User: The target is the secreted protein Nis1 from Botryosphaeriaceae fungi, and the binder is a 90-residue helical minibinder.

Target sequence: MQFSTAVVASLLSISSMAAARITGITLPKQVATGSNFTAIVNTLPSIDIQSTADVSIAFGAAPAEYAIAKTLGTHLLAQKALGPELSNIQTNISVPLTVPADFQKGEAVITAALFSLSGSRYSGILDYFNVTITVADVTDASEFVSTSDAITVY

Starting binder: DNIEPYQKGLTEEEKEMFELTVKEAKKMSPENSIKFVAHLYRAGDISALSGLGLIEYLKEKNKGSPELVKLAEEKKEEIKELAAIEAANQ

A model of the two together, with the target as the first chain:
Amino acid sequence: MQFSTAVVASLLSISSMAAARITGITLPKQVATGSNFTAIVNTLPSIDIQSTADVSIAFGAAPAEYAIAKTLGTHLLAQKALGPELSNIQTNISVPLTVPADFQKGEAVITAALFSLSGSRYSGILDYFNVTITVADVTDASEFVSTSDAITVY
Amino acid sequence: DNIEPYQKGLTEEEKEMFELTVKEAKKMSPENSIKFVAHLYRAGDISALSGLGLIEYLKEKNKGSPELVKLAEEKKEEIKELAAIEAANQ
Repeated sequence: MQFSTAVVASLLSISSMAAARITGITLPKQVATGSNFTAIVNTLPSIDIQSTADVSIAFGAAPAEYAIAKTLGTHLLAQKALGPELSNIQTNISVPLTVPADFQKGEAVITAALFSLSGSRYSGILDYFNVTITVADVTDASEFVSTSDAITVY
Repeated sequence: DNIEPYQKGLTEEEKEMFELTVKEAKKMSPENSIKFVAHLYRAGDISALSGLGLIEYLKEKNKGSPELVKLAEEKKEEIKELAAIEAANQ
């Protein structure tokens, strides 16, 4: 039997076709009500056992007392198509967000939901990334907070 | 950790993928590990035979939880039903 580079590459390519994957989000530690700020969608080089295509990412916010796992919260902040151009890239992705002027001050959970398709049959994956920030009268972007964990729904 | 009984009938390539899948599954909650295997089958990344073996392995590891055993049985039936549909269409 001949070792075929194509056969080995196919097995590894399914696992490693993604040059980078989205791993989480980074936001300013504190944002003002009614303000515009940028969420950073973090990417890192990845070797996965699946090939994925990122379809979309949506952002929501909830005051911390109303946050529910696997939901975007009480306010939908942004929806962004990723498509081929923003899928599997090593560059972080910027998403402009706006805090509603009437948003409750205090701790808020910002949630991103990433929808991806996996494999030759395009099986769907949802990833939820959460970050807790402070909503206040002034923005403090001298510090940033990032996702440490994700919730994946298969 | 004895995975070999669950690999019966697999090719060498399938055994490699089986081992990688077990490694990834250990990073997950038990519930998500079972759902992950079903996802890999739906995605076309693993064969039905490999998926069923992986679910049996995870069921045995979690036999102390009736809820996880029920989930494993549900995902096995999902794989069997989808594989039967696929075979009928060939």

Where does it sit?

Advisor: On strands and loops comprising target D48 to S51, S118 to I125, T152 and Y154. The binder's third helix supplies most contacts. All structures and outcomes here are predictions, with no affinity measurements behind them. Each variant is compared with its parent, the best design so far.

User: Binder R42, in helix 3, only grazes target R121, S123 and Y154. I only have budget for variants that improve binding. Does R42N qualify?

Advisor: It doesn't; predicted binding goes down. The pose shifts, and although binder K35 gains contact with target Y154, hydrogen bonds from H39 to target Q50 and A43 to target R121 disappear. Arginine may help position the helix.

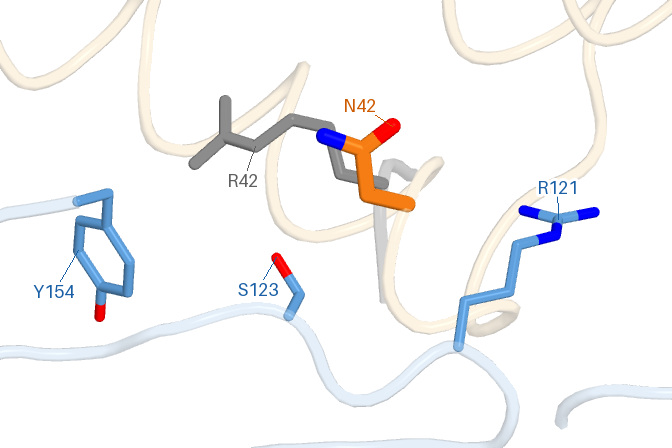
R42N near target R121, S123 and Y154, with the old side chain gray, the new one orange and target residues blue. Only one of the repeated predictions is pictured each time, with dashes for its possible hydrogen bonds; the text counts only contacts that most of the models share.

User: Binder L20 in helix 2 brushes target I49, loop residue D45 brushes target I49, Q50, S118 and G119, and E86 in helix 5 forms a salt bridge with target R121. Does L20R/D45E/E86D do anything to binding?

Advisor: Yes, it is predicted to strengthen it, and this becomes the parent. R20 still brushes I49 and D86 keeps the bridge. E45 hydrogen-bonds to the target's S51 backbone and rests on G119. Glutamate's extra reach may explain the gain, though the mutations come together.

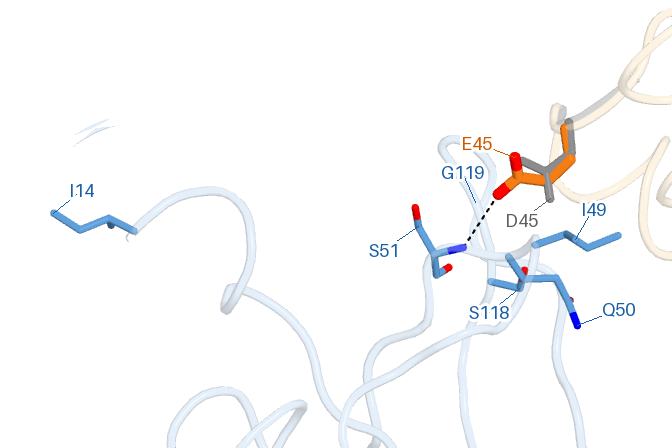
D45E beside target I49, Q50, S51, S118 and G119.

User: Binder E24, in helix 2, lies against target I49. R42 now hydrogen-bonds to target S123 and, through backbone, R121, which D86 also pairs with. Can E24F/R42Q/D86I be regarded as beneficial?

Advisor: No, it is predicted to be very detrimental. F24 and Q42 preserve their contacts, but I86 cannot form a salt bridge, and binder N32 leaves target Y154. The missing charge is a plausible cause.

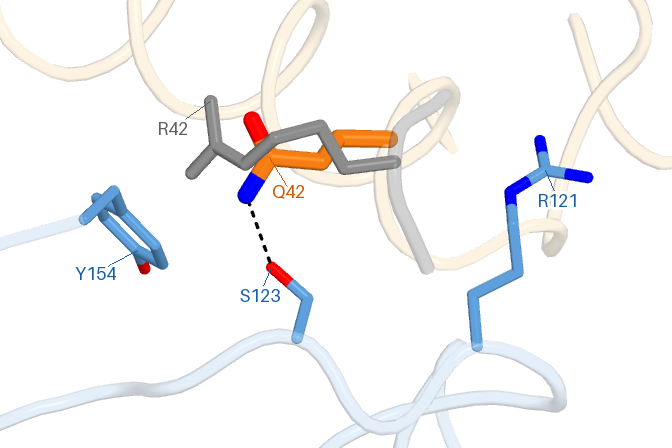
R42Q beside target R121, S123 and Y154.

User: Binder L40, in helix 3, rests on target Q50. I'm tempted to drop L40E. Would I miss a better binder?

Advisor: No, drop it; predicted binding declines. E40 makes no lasting contact, and binder M17, E24 and F36 come away from target I49. A charge probably disrupts this greasy cluster.

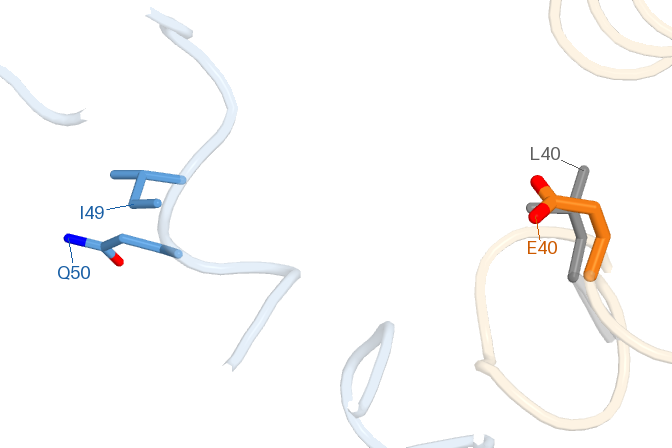
L40E near target I49 and Q50.

User: Binder H39 hydrogen-bonds to target Q50 and S123 and contacts I125 and Y154. A43 sits on target S118, bonding backbone to backbone with S120 and R121. R42 holds target R121 and S123. Say whether H39Y/R42Y/A43R hurts or helps.

Advisor: It hurts badly in the prediction, leaving no reliable pose. Larger residues at 39 and 43 may crowd the closely fitted helix.

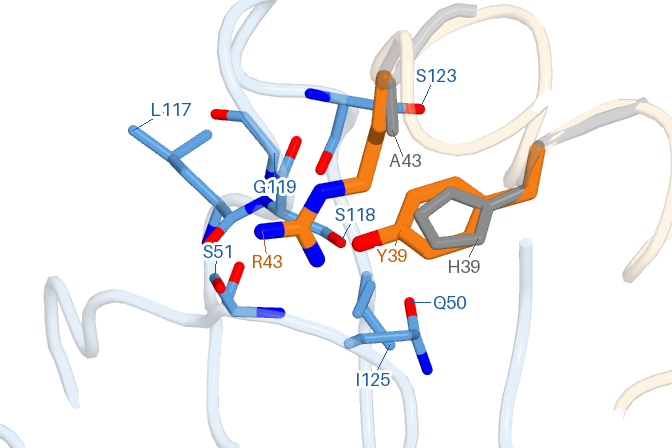
A43R and H39Y laid onto the parent's pose, near target Q50, S118, S123 and I125.

User: Binder F36, in helix 3, touches target I49 and Y154, while E24 touches I49 and R42 bonds to R121 and S123. Is E24L/F36V/R42S expected to enhance or reduce affinity?

Advisor: It is expected to reduce it sharply, and no dependable pose emerges. Valine and serine may be too short to replace those contacts.

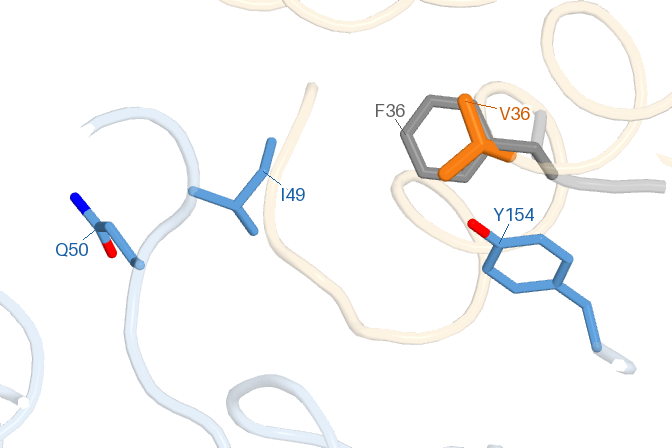
F36V with target I49, Q50 and Y154.

User: Binder Q7, in helix 1, has no stable target contact. M17, in helix 2, shares target I49 with F36. Does Q7M/M17Q/F36Y earn a place in my budget?

Advisor: It doesn't; predicted binding falls steeply. M7 and Q17 make no lasting contact, and Y36 keeps only target Y154. Binder N32 trades packing on Y154 for a bond to its backbone, E24 loses target I49 and H39 its bond to target Q50. Added polarity around I49 may be responsible.

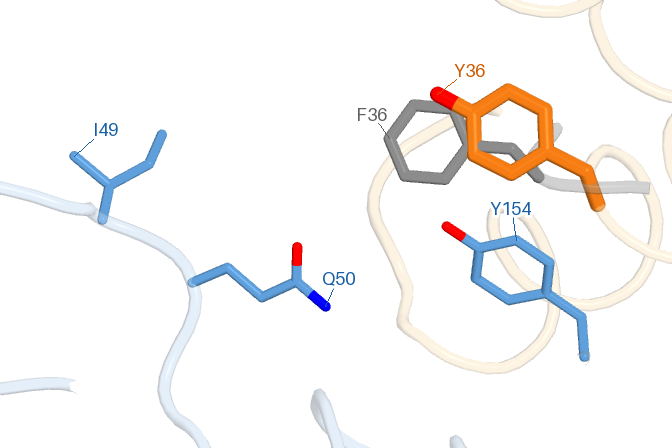
F36Y with target I49, Q50 and Y154.

User: Does M17Q alone, replacing the methionine against target I49, do anything?

Advisor: Yes, it weakens predicted binding, though less than the triple does. Q17 and binder E24 lose I49, A43 leaves target S118, and E45 releases target S51. Methionine's nonpolar chain likely suits isoleucine better than an amide does.

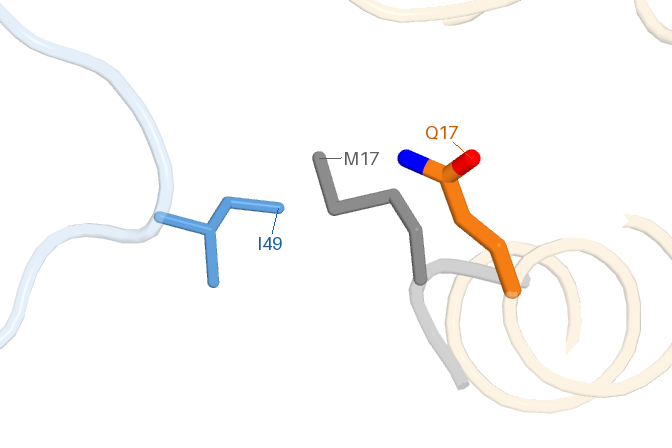
M17Q near target I49.

User: Binder N32, in helix 3, bonds to the target's T152 backbone and touches Y154. F36 spans target I49 and Y154, and A43 meets S118, S120 and R121. Is N32S/F36G/A43H beneficial?

Advisor: No, it is modelled as highly detrimental, without a trustworthy pose. Glycine removes a ring and may loosen the helix, while histidine may overfill alanine's space.

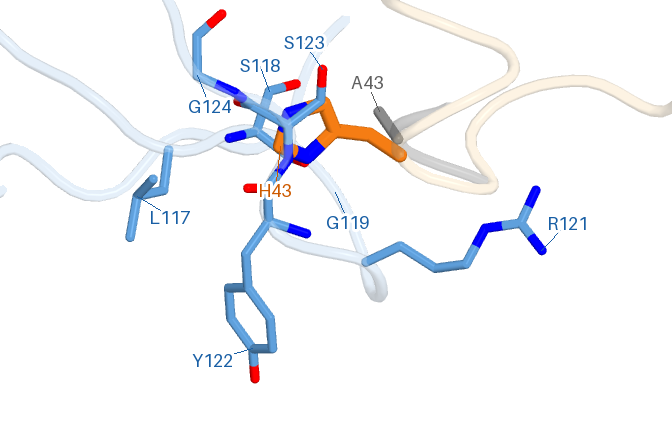
A43H laid onto the parent's pose, near target S118, G119, R121 and S123.

User: Binder M28, in a loop, leans on target Y154. Would dropping M28Q mean missing a better binder?

Advisor: Yes, keep it; it is predicted to bind better and becomes the parent. Q28 retains the packing and adds a hydrogen bond to Y154. Glutamine is about methionine's length, and its polar tip probably accounts for the gain.

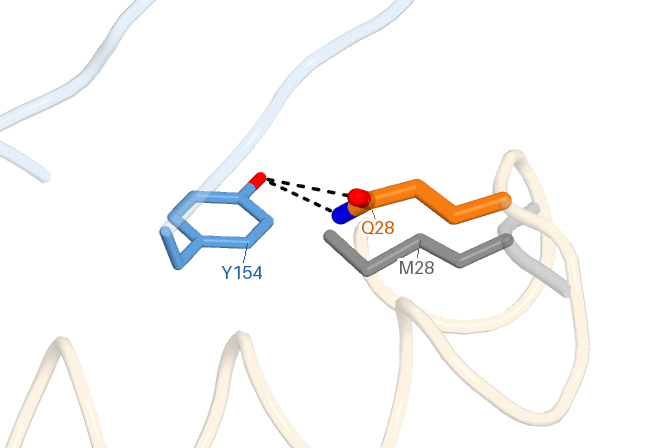
M28Q beside target Y154.

User: Binder R20 now lies on target I49, R42 bonds to target R121 and S123, and E45 reaches target Q50, S51 and G119. Does R20L/R42L/E45D hurt or help?

Advisor: It hurts predicted binding greatly. L20 keeps I49, but L42 and D45 merely skim the target. Binder Y41 also loses its backbone bond to target R121, and A43 leaves target S118. Leucine's lack of polar groups and aspartate's shorter reach may both matter.

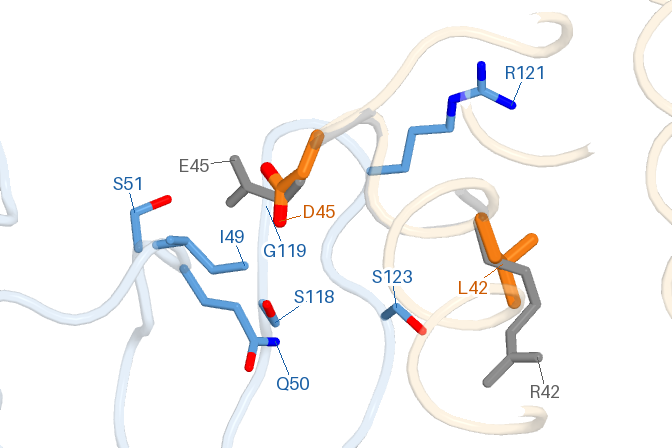
E45D and R42L near target S51, G119, R121 and S123.

User: Binder D86 pairs with target R121. Is D86E expected to raise or lower affinity?

Advisor: It is expected to do neither, so the parent stays. E86 keeps the salt bridge, suggesting either acid serves, and that the earlier triple's gain owes more to R20 or E45.

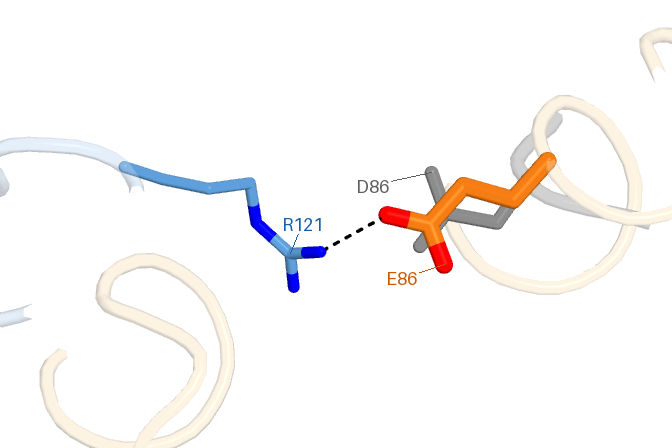
D86E beside target R121.

User: Binder F36 contacts target I49 and Y154, R42 bonds to R121 and S123, and D86 bridges to R121. Does F36Y/R42E/D86Q qualify as an improvement?

Advisor: It doesn't; computed binding drops heavily. Y36 keeps only Y154, while E42 and Q86 hardly reach the target. Binder A43 loses target S118, and E45 its bond to target S51. The weakened hold around R121 probably contributes.

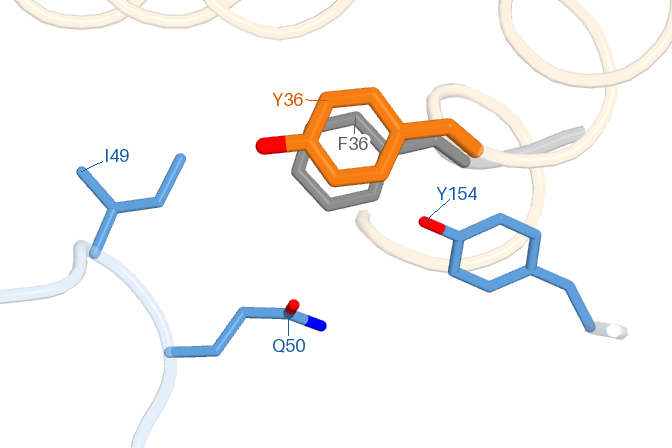
F36Y near target I49, Q50 and Y154.

User: With binder F36 on target I49 and Y154, R42 on R121 and S123, and E45 on Q50, S51 and G119, does F36Y/R42Y/E45Y change binding?

Advisor: Yes, it is predicted to weaken it greatly. Y45 adds hydrogen bonds to target S118 and G119, but Y42 loses its bonds, Y36 and binder E24 leave I49, and Q28 leaves Y154. Local gains apparently cannot offset losses across the site.

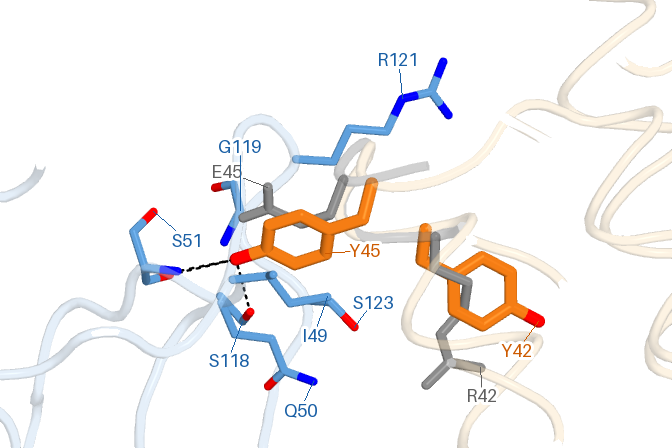
E45Y and R42Y near target S51, S118, G119, R121 and S123.

User: Binder M17 touches target I49, K35 in helix 3 touches target Y154, and E45 bonds to target S51. Could M17W/K35I/E45L be beneficial?

Advisor: No, it is predicted to be severely detrimental, with no credible pose. Leucine cannot replace glutamate's hydrogen bond and tryptophan may be too bulky, but their effects cannot be separated.

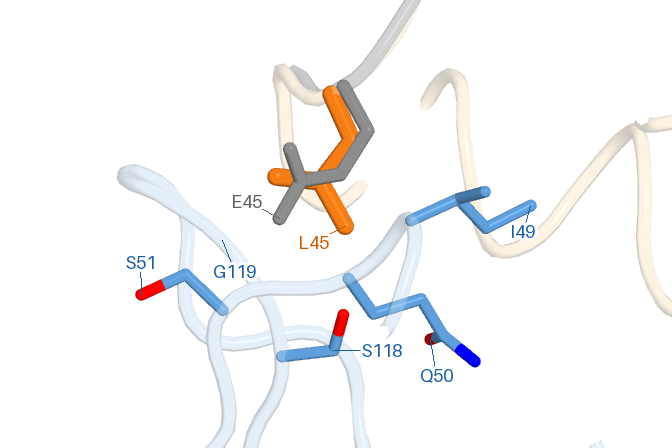
E45L laid onto the parent's pose, near target Q50, S51, S118 and G119.

User: D86N alters the binder's salt-bridge partner for target R121. Would I miss a better binder by skipping it?

Advisor: No; predicted binding declines sharply. N86 scarcely meets R121, and binder R42 and E45 lose their bonds to target R121 and S51. Asparagine is aspartate's size, so charge appears decisive, consistent with glutamate being tolerated.

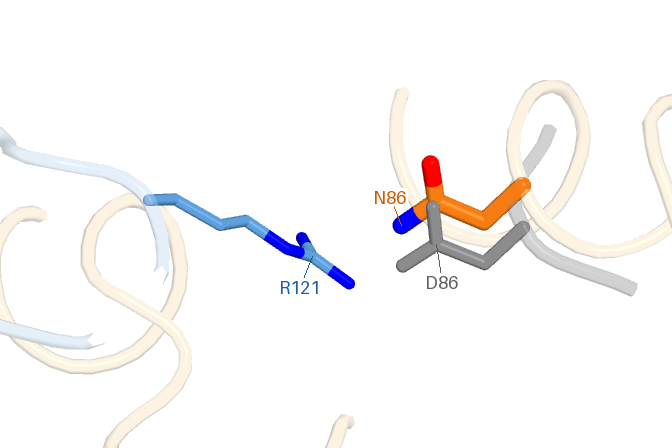
D86N near target R121.

User: Binder A43 nestles against target S118, with backbone bonds to S120 and R121. Does A43V hurt or help?

Advisor: It hurts predicted binding severely, and no convincing pose remains. Even valine's branch probably prevents the backbones from meeting.

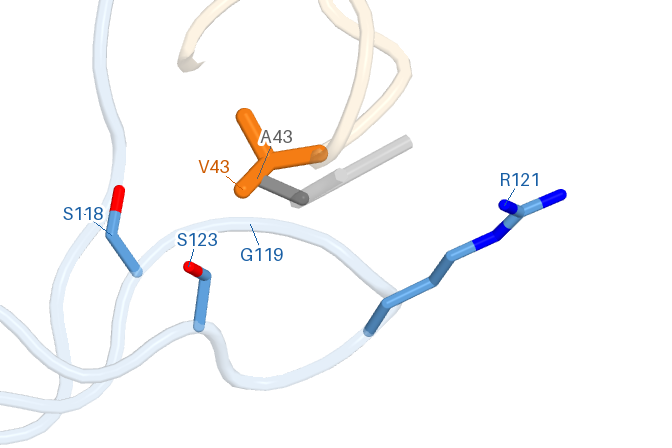
A43V near target S118, G119, R121 and S123.

User: And A43E, at that same contact with target S118, S120 and R121: enhancing or reducing?

Advisor: It is expected to be strongly reducing, again without a reliable pose. Despite the nearby arginine, glutamate fares like valine, suggesting a lack of room.

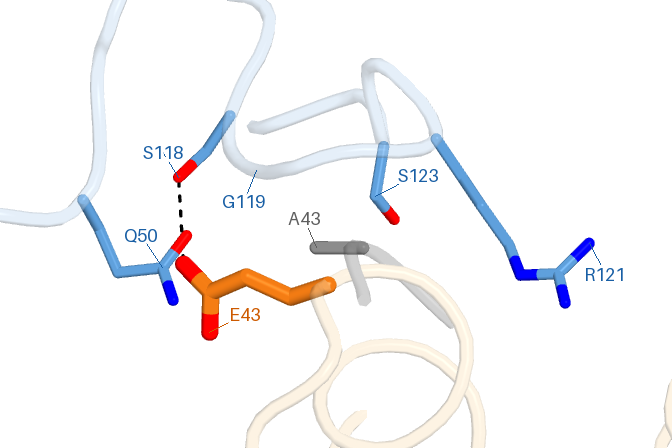
A43E near target Q50, S118, G119, R121 and S123.

User: Which design comes out best, and what does this target want?

Advisor: L20R/M28Q/D45E/E86D, which has a confidently modelled interface and is predicted to bind far better than the start.

Final binder: DNIEPYQKGLTEEEKEMFERTVKEAKKQSPENSIKFVAHLYRAGEISALSGLGLIEYLKEKNKGSPELVKLAEEKKEEIKELAAIDAANQ

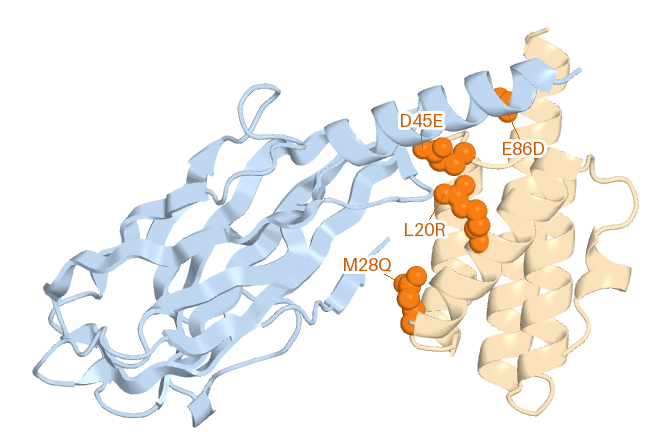
The final complex, with the target pale blue, the binder pale orange and side chains differing from the start as orange spheres.

The predictions favor a small alanine at binder position 43, letting the backbone meet target S120 and R121, and either acid at 86 to pair with R121. They favor nonpolar M17 and L40 around target I49 and Q50, glutamine at 28 against target Y154, and arginine at 42 beside target S123. E45 reaching target S51, and N32, F36 and H39 along helix 3, also look worth keeping, though they change only in combinations. They disfavor bulk at 43, a neutral residue at 86, and polar replacements at 17 or 40.